# Designing a minibinder for 7-cyano-7-deazaguanine reductase

The target is NADPH-dependent 7-cyano-7-deazaguanine reductase from Azoarcus sp.

Target sequence: MNDTQNPLHGAEASPLGKPVAYRDTYAPELLFPIARQLKRDEIGVRADALPFCGEDLWNAYELSWLNPRGKPVVALAEFRVPADTPRLVESKSLKLYLNSFNQSRFDDAAAVRMAIARDLSAAAGGAVGVAVWPLGGQAERRFAAPEGVCIDDLDVAIDTYQPDPTLLSAGDEVVSETLYSHLLKTNCLVTGQPDWGMVAVRYTGPRIDRAGLLRYIVSFREHNEFHEQCVERVFCDITARCRPQRLAVWARYTRRGGLDINPFRASDRDQRADEAMEIRQ

Starting binder: MTEEEVVEILKEYLLKIYPNLYEELAYFLIKKIAERLPVDIEDVTEEELIEAAEEFMKKLGILK

Computed backbone of the complex, before any changes:
């Protein structure tokens, strides 16, 4: 986030100067892993003492390959990348990797699932859960209102568009509740394009000040960050400022390139995100 | 060095390591390496530039 300290002020923005070629034959080398610790250092998270558990849930809507007779198969897929893997997979590289299946022959969906599980696990440095559902055997997807109370109607003044954890506070009364907001927006760390999402905070602890939470969420609007890192930052900031007894934070980002990502971080392993589709996915 | 010389040297280095680099990712990596330089770009040597690039790529988990 320190663009003002970048020494390349006037250099040409495009170092390659040409379009990247589309690959449609199986190419796991397209995956670009990024060490999670690179960004975790910025929020004080130590690799040997993660303050959370959880996972990054990817939904893939545009998976396709050729069967042994060359006929296309189309499928939905889920990828669950545990939060404790040493690396995450950069999202556009994941899209390019999935495109490499499009003109590649596989015996069946199980072969595709196994290839993706192997490739993503190697890239992430830990076991990635993979499910694949060819269309025609209909898994029903349902949209639902998010769990809890939406805080977006609060009439607050906004003073900053850079993350500011001092906006977070909590009172004395211990409560259990879920609060959510549709006003989360960041910019992609790599491409600079906006990333839109819903963020949810489920907790047991001192009552979080809702106006402060909303102002805090909105403060991300001009911030560049990975989807996964954004949720980790929210989790850590709420932990530090509000000191909940139990905490879960998740987001559901708007689909791009046939993929959406849904990071989830929690204080305890028995906690789960609400996985209903958000209306803008 | 000039900004253009820095970009070209880093571009050649990164493509040697990761030939499938797409444009926005290349730009991101070049910017992050430049932010880590120990001196201003007009004072950096090619050796220092490559050392910074190697350190960053190891930090990313690309180099061992």
């Amino acid at each position: 986030m320190n663009d003002t300290q970048n020494p390349l002020h006037g250099a040409e923005a495009s170092p390659l100067g040409k379009p990247v070629a589309y690959r449609d034959t199986y190419a796991p080398e397209l995956l670009f892993p990024i060490a999670r610790q690179l960004k975790r250092d910025e929020i004080g998270v130590r690799a040997d003492a993660l303050p959370f558990c959880g996972e990054d849930l990817w939904n893939a809507y545009e998976l396709s390959w050729l069967n042994p007779r060359g006929k296309p198969v189309v499928a939905l897929a889920e990828f669950r990348v545990p939060a404790d893997t040493p690396r995450l997979v950069e999202s556009k590289s994941l899209k390019l990797y999935l495109n490499s299946f499009n003109q590649s022959r596989f015996d069946d969906a199980a072969a595709v699932r196994m290839a993706i599980a192997r490739d993503l696990s190697a890239a992430a440095g830990g076991a990635v859960g993979v499910a694949v559902w060819p269309l025609g055997g209909q898994a029903e997807r349902r949209f639902a209102a998010p769990e809890g109370v939406c805080i977006d109607d609060l009439d607050v003044a906004i003073d900053t568009y850079q993350p500011d954890p001092t906006l977070l506070s909590a009172g004395d009364e211990v409560v259990s509740e879920t609060l959510y907001s549709h006003l989360l927006k960041t910019n992609c760390l790599v491409t600079g394009q906006p990333d839109w999402g819903m963020v949810a905070v489920r907790y047991t602890g001192p009552r979080i000040d809702r106006a402060g939470l909303l102002r805090y969420i909105v403060s991300f609007r001009e911030h560049n960050e990975f989807h996964e890192q954004c949720v980790e930052r929210v989790f850590c900031d709420i932990t530090a400022r509000c000191r909940p007894q139990r905490l879960a934070v998740w987001a559901r980002y708007t689909r791009r390139g046939g993929l959406d990502i849904n990071p989830f971080r929690a204080s305890d392993r028995d906690q789960r995100a609400d996985e209903a589709m958000e209306i803008r996915q | 060095m000039t900004e253009e010389e820095v970009v070209e040297i880093l571009k050649e280095y990164l493509l040697k390591i990761y030939p499938n680099l797409y444009e926005e990712l290349a730009y991101f990596l070049i910017k992050k390496i430049a932010e880590r330089l120990p001196v201003d770009i007009e004072d950096v040597t090619e050796e220092e530039l490559i050392e910074a690039a190697e350190e960053f790529m190891k930090k990313l988990g690309i180099l061992k």

All structures and binding outcomes here are predictions from modelled complexes, not measurements.

## Trial 1: Tyr18Lys + Lys59Tyr

Q: How does Tyr18Lys + Lys59Tyr affect complex formation?

A: It is predicted to make little difference, so the starting design remains the parent, the design on which the next trial builds.

In the binder's first loop, Lys18 still rests against target Phe32 but lacks the tyrosine's hydrogen bonds to the target backbone at Glu29, Leu30 and Leu31. In helix 3, binder Tyr59 keeps the contact with target Leu38 and adds a hydrogen bond to Asp41. Loss and gain may offset each other.

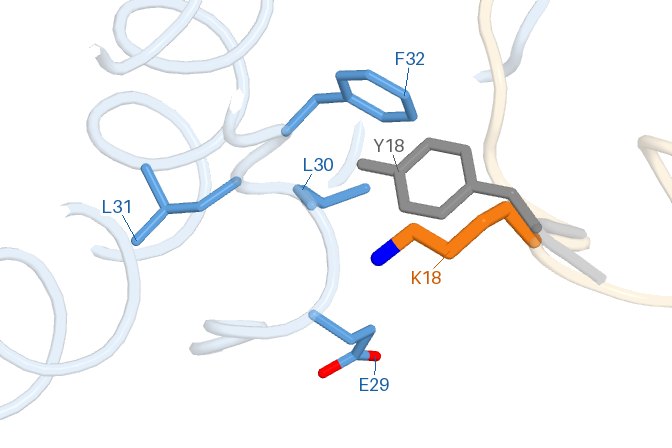
Tyr18Lys beside target Glu29 to Phe32, with the old side chain gray, the new one orange and target residues blue. Each close-up shows one of several predicted models, with close polar atoms joined by dashes; the description keeps to bonds found in a majority of the models.

## Trial 2: Tyr22Thr + Ala26Leu

Q: Is Tyr22Thr + Ala26Leu beneficial, detrimental or neutral?

A: Strongly detrimental to predicted binding. The parent stays.

The parent's loop residue Tyr22 hydrogen-bonds to target Glu90 and lies against Lys92, Leu96 and Val190. Binder Ala26, in helix 2, touches target Leu16. Threonine may be too short and leucine too bulky, but the variant cannot be placed reliably on the target, so its contacts are unknown.

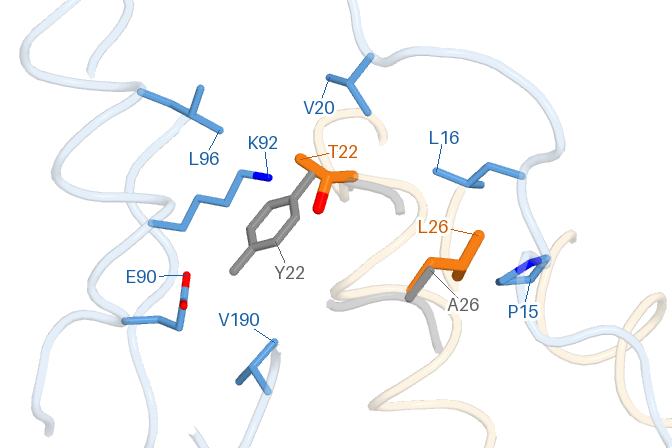
Tyr22Thr + Ala26Leu overlaid on the parent's pose, near target Leu16, Glu90, Lys92 and Val190.

## Trial 3: Phe28Glu + Ile62Leu

Q: Is it true that Phe28Glu + Ile62Leu leaves binding unaffected?

A: No, binding is predicted to drop, and the pair is discarded.

Binder Phe28, in helix 2, meets target Leu189 and Val190, while Ile62 in the binder's tail meets target Phe32 and Pro33. A carboxylate probably suits the first of these nonpolar patches poorly, though the variant's position is too uncertain to confirm this.

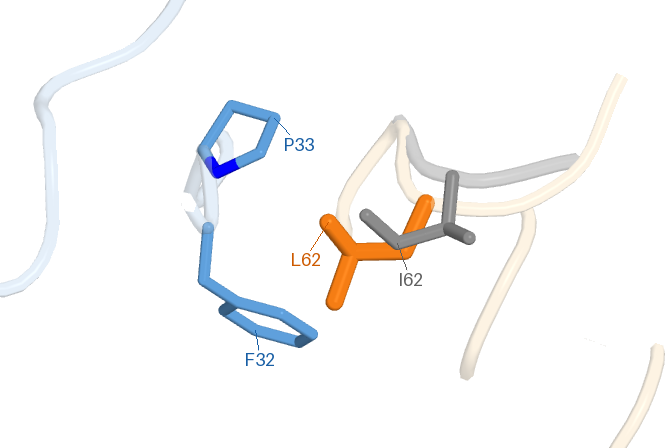
Ile62Leu overlaid on the parent's pose, beside target Phe32 and Pro33.

## Trial 4: Asn20Tyr + Phe28Trp

Q: Would Asn20Tyr + Phe28Trp bind less well than the parent?

A: No, it is predicted to bind better, and it becomes the parent.

In the binder's loop, Asn20 touches only target Leu30, whereas tyrosine also reaches Glu29 and hydrogen-bonds to it. Binder Trp28 retains target Leu189 and Val190 and extends to Ile34, Leu38 and Phe226. Both the added hydrogen bond and the wider nonpolar coverage could contribute.

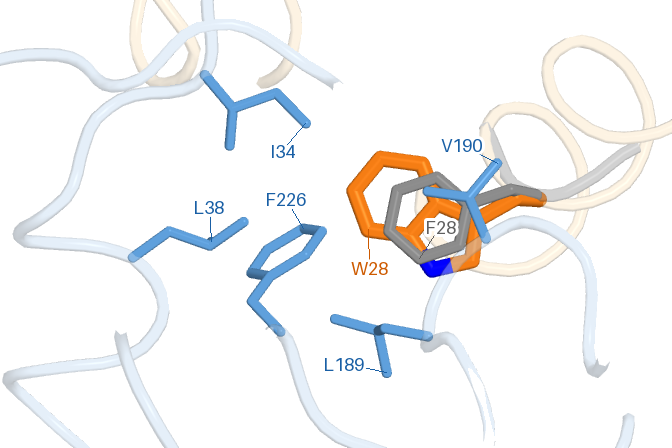
Phe28Trp among target Ile34, Leu38, Leu189, Val190 and Phe226.

## Trial 5: Tyr18Lys + Tyr22Thr

Q: Does Tyr18Lys + Tyr22Thr enhance affinity over the parent?

A: No, predicted affinity is diminished, so both tyrosines stay.

Binder Lys18 keeps target Phe32 but loses Leu30, including the bond to its backbone. Binder Thr22 keeps target Val20 but loses Lys92 and the Glu90 hydrogen bond. Since Tyr18Lys is tolerated in trial 1, suspicion falls on Tyr22Thr, although neither is tested alone.

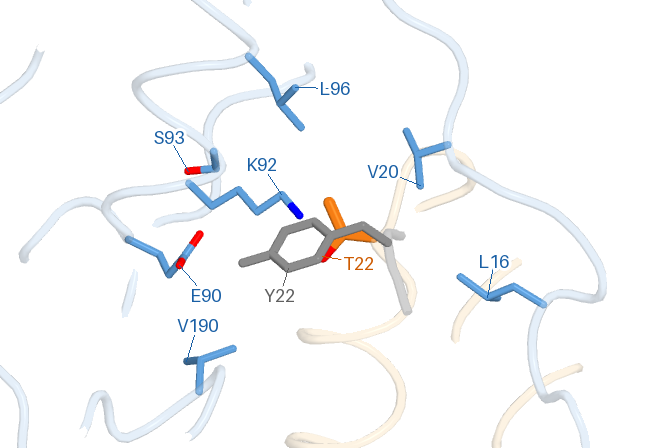
Tyr22Thr near target Val20, Glu90 and Lys92.

## Trial 6: Lys32Glu + Lys64Asp

Q: Would skipping Lys32Glu + Lys64Asp mean missing a better binder?

A: Yes, it is predicted to bind better, and both substitutions carry forward.

Neither binder lysine has a steady target contact. Glu32, in the binder's helix 2, only grazes target Lys39, and the binder's terminal Asp64 finds no lasting partner. A more negative surface may suit the nearby target lysine, but the contacts explain little.

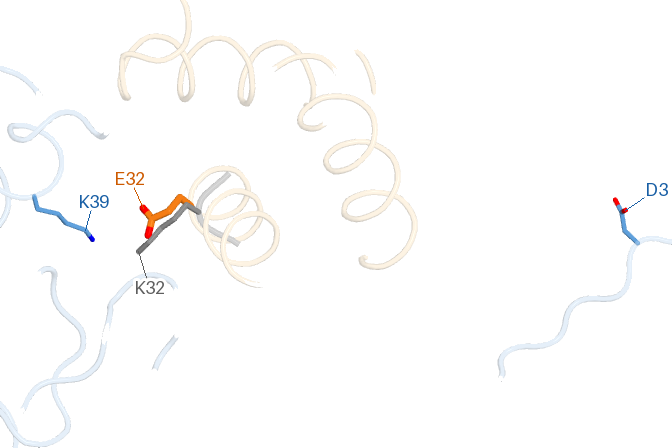
Lys32Glu with target Asp3 and Lys39.

## Trial 7: Trp28Leu + Glu42Lys

Q: What does Trp28Leu + Glu42Lys do to complex formation?

A: Complex formation is predicted to be strongly disfavoured. The parent stays.

Binder Leu28 reaches only target Leu189, giving up Ile34, Leu38, Val190 and Phe226. Binder Tyr20 also loses target Glu29, and binder Glu24 loses its salt bridge to target Lys92. Binder loop position 42 has no steady contact either way, making the missing indole ring the likelier cause.

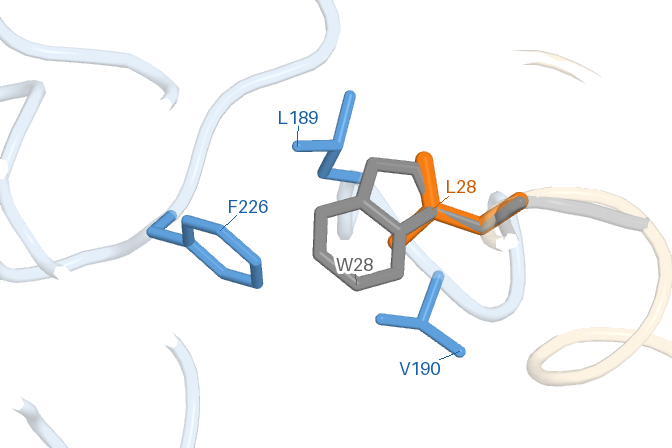
Trp28Leu near target Leu189, Val190 and Phe226, with the parent overlaid on the variant's pose.

## Trial 8: Tyr20Phe + Glu24Trp

Q: Which label fits Tyr20Phe + Glu24Trp: beneficial, detrimental or neutral?

A: Detrimental, by a large predicted margin. Neither substitution is kept.

Lacking a hydroxyl, binder Phe20 cannot make the parent's hydrogen bonds to target Arg23 and Glu29. In helix 2, binder Trp24 trades the salt bridge with target Lys92 for packing against Lys92 and Leu96. The binder also shifts on the target, perhaps to accommodate the large ring.

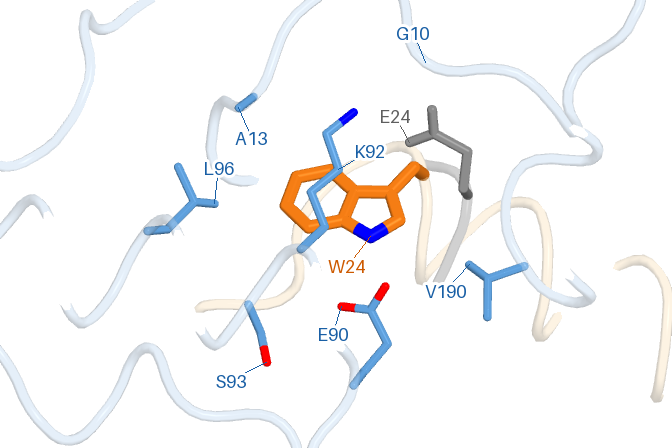
Glu24Trp near target Glu90, Lys92, Leu96 and Val190.

## Trial 9: Tyr27Trp + Leu60Asn

Q: Is binding unchanged by Tyr27Trp + Leu60Asn?

A: No, binding is predicted to rise, making this the new parent.

Binder Leu60, in helix 3, touches target Phe32 and Ile34 and bonds to Ala35 backbone to backbone. Asparagine gives up Phe32 but still meets Ile34 and hydrogen-bonds to the Ala35 backbone. A compact polar residue may suit this strand, while neither ring at binder position 27 holds a steady contact. The contacts alone do not account for the gain.

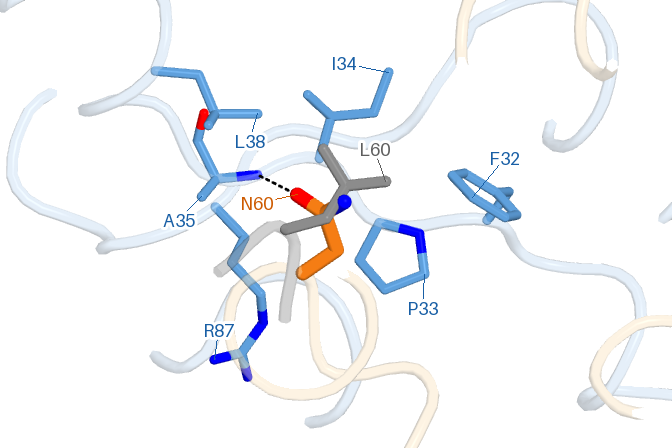
Leu60Asn beside target Phe32, Ile34 and Ala35.

## Trial 10: Lys31Arg + Glu35Lys

Q: Would Lys31Arg + Glu35Lys weaken binding relative to the parent?

A: No, it is expected to bind about as well. The parent stays.

Neither helix 2 position steadily engages the target in the parent. Binder Arg31 now brushes target Asn6 and Leu8. Binder Lys35 brings a positive charge near target Lys39, but binder Arg36 no longer sits close to it, so one repulsion may simply replace another.

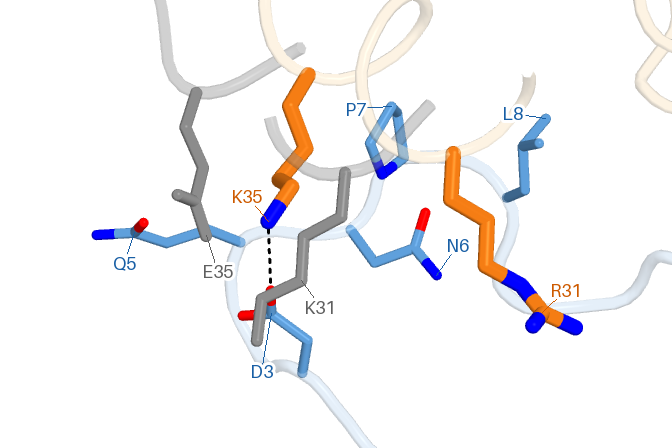
Lys31Arg + Glu35Lys with target Asp3, Asn6 and Leu8.

## Trial 11: Glu8Gln + Glu24Asp

Q: Does Glu8Gln + Glu24Asp show higher affinity than the parent?

A: No, computed affinity is comparable, and the pair is not adopted.

Binder position 8, in helix 1, has no lasting target contact before or after. Binder Asp24 preserves the glutamate's charge and its contacts with target Val190 and Thr191, which probably explains why shortening is tolerated.

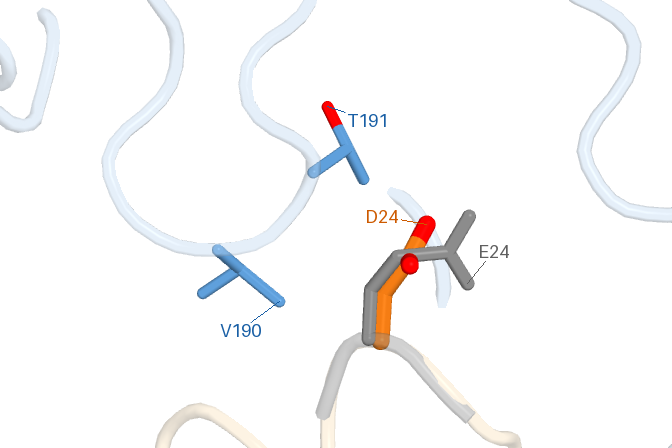
Glu24Asp beside target Val190 and Thr191.

## Trial 12: Tyr18Trp + Asn60Phe

Q: Would dropping Tyr18Trp + Asn60Phe mean overlooking a better binder?

A: No, predicted binding declines sharply. The parent stays.

Binder Trp18 lies along target Leu30, Leu31 and Phe32 but loses the hydrogen bond to the Leu30 backbone. Binder Phe60 bonds to target Ala35 through its backbone and leaves Ile34 for Gln37 and Leu38. The lost bond, the added bulk or both may be responsible.

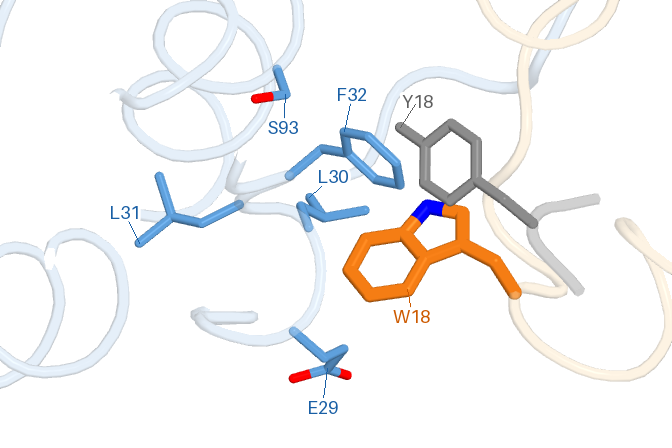
Tyr18Trp beside target Leu30, Leu31 and Phe32.

## Trial 13: Leu25Phe + Asn60Trp

Q: How does complex formation respond to Leu25Phe + Asn60Trp?

A: It is predicted to be much less favourable, so neither substitution carries forward.

In helix 2, binder Phe25 keeps target Phe32 and Val190 and adds Ile34 and Glu90. Binder Trp60 keeps target Ile34 and adds Leu38. Meanwhile binder Trp28 loses target Ile34, and binder Glu24 loses target Val190, suggesting that the larger rings crowd existing contacts.

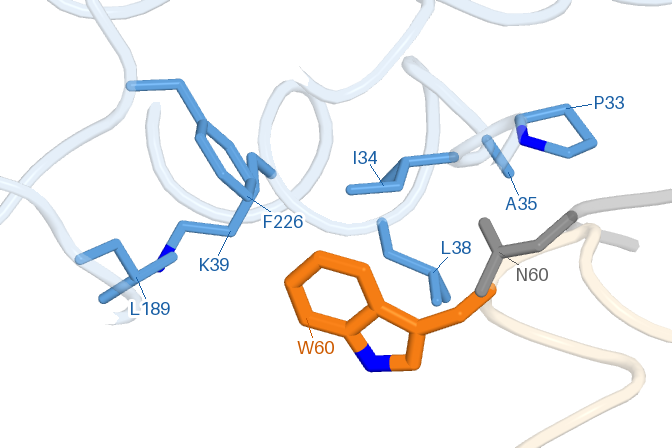
Asn60Trp near target Ile34, Ala35 and Leu38.

## Trial 14: Tyr20Gln + Phe56Met

Q: Does Tyr20Gln + Phe56Met count as beneficial, detrimental or neutral?

A: The prediction is strongly detrimental, and the parent stays.

Binder Gln20 retains target Leu30 but loses Glu29 and the hydrogen bond to Arg23. In helix 3, binder Met56 touches target Leu38 as phenylalanine does. This points toward binder position 20, though a cost from the flexible methionine cannot be excluded.

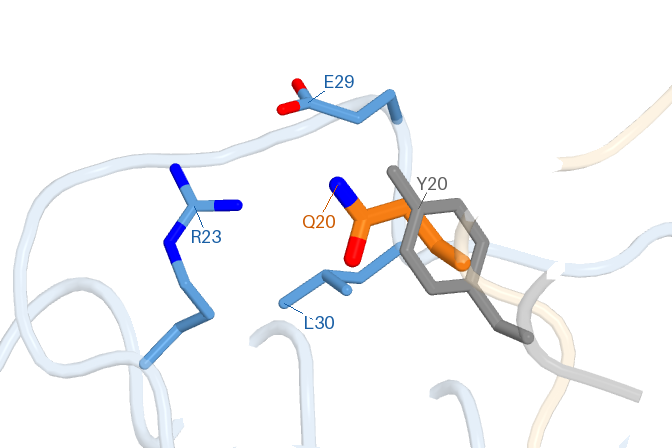
Tyr20Gln with target Arg23, Glu29 and Leu30.

## Trial 15: Glu23Trp + Ile62Val

Q: Is it true that Glu23Trp + Ile62Val has no effect on binding?

A: Yes, predicted binding is essentially unaffected. The parent stays.

Binder Glu23, in helix 2, only skims target Leu16 and Gly17, while tryptophan settles against Ala13 and Leu16. Binder Val62 preserves the contacts with target Phe32 and Pro33. The extra packing may be worth little, or may be offset by the smaller valine.

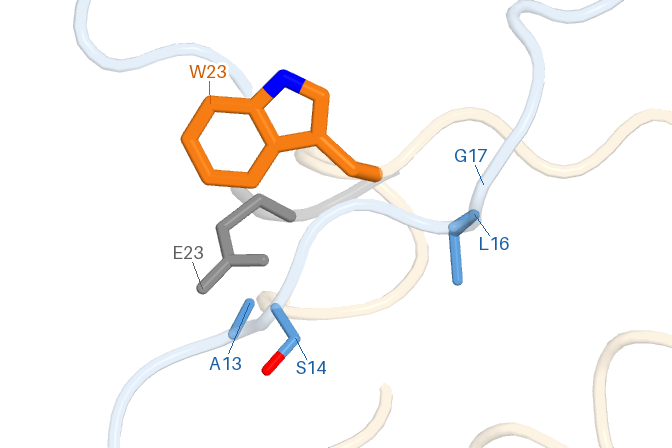
Glu23Trp near target Ala13, Leu16 and Gly17.

## The best design

The design from trial 9 is the best overall and is predicted to bind far better than the start. It carries Asn20Tyr + Tyr27Trp + Phe28Trp + Lys32Glu + Leu60Asn + Lys64Asp.

Final binder: MTEEEVVEILKEYLLKIYPYLYEELAWWLIKEIAERLPVDIEDVTEEELIEAAEEFMKKNGILD

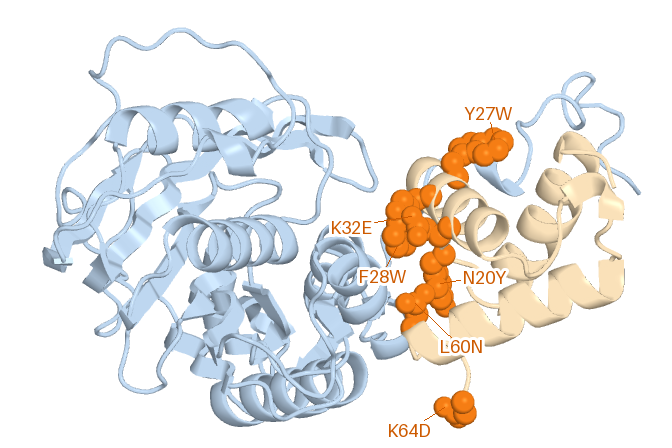
The final complex, with the target pale blue, the binder pale orange and the side chains that differ from the start as orange spheres.

## What this target wants

Because the substitutions come in pairs, preferences at single positions are inferences. The predictions favor a large aromatic at binder position 28, where tryptophan spans target Ile34, Leu189, Val190 and Phe226. Binder Leu25, Leu29, Met57 and Ile62 supply nonpolar cover for target Phe32, and binder Leu15, Leu21 and Ala26 do the same for target Leu16.

In the binder's loop, they favor tyrosines, which combine ring packing with hydrogen bonding. Tyr18 bonds to the backbone of target Leu30, Tyr20 to target Arg23, and Tyr22 to target Glu90. The case is weakest at position 18, where lysine is tolerated in one pairing.

They also favor a compact asparagine at binder position 60, beside the backbone of target Ala35, and possibly an acid at binder position 32, which forms a salt bridge with target Lys39 in the final model.

The predictions argue against a smaller or charged residue at binder position 28, against replacing Tyr20 or Tyr22, and against bulky rings at 24, 25 or 60, even where those rings reach more of the target.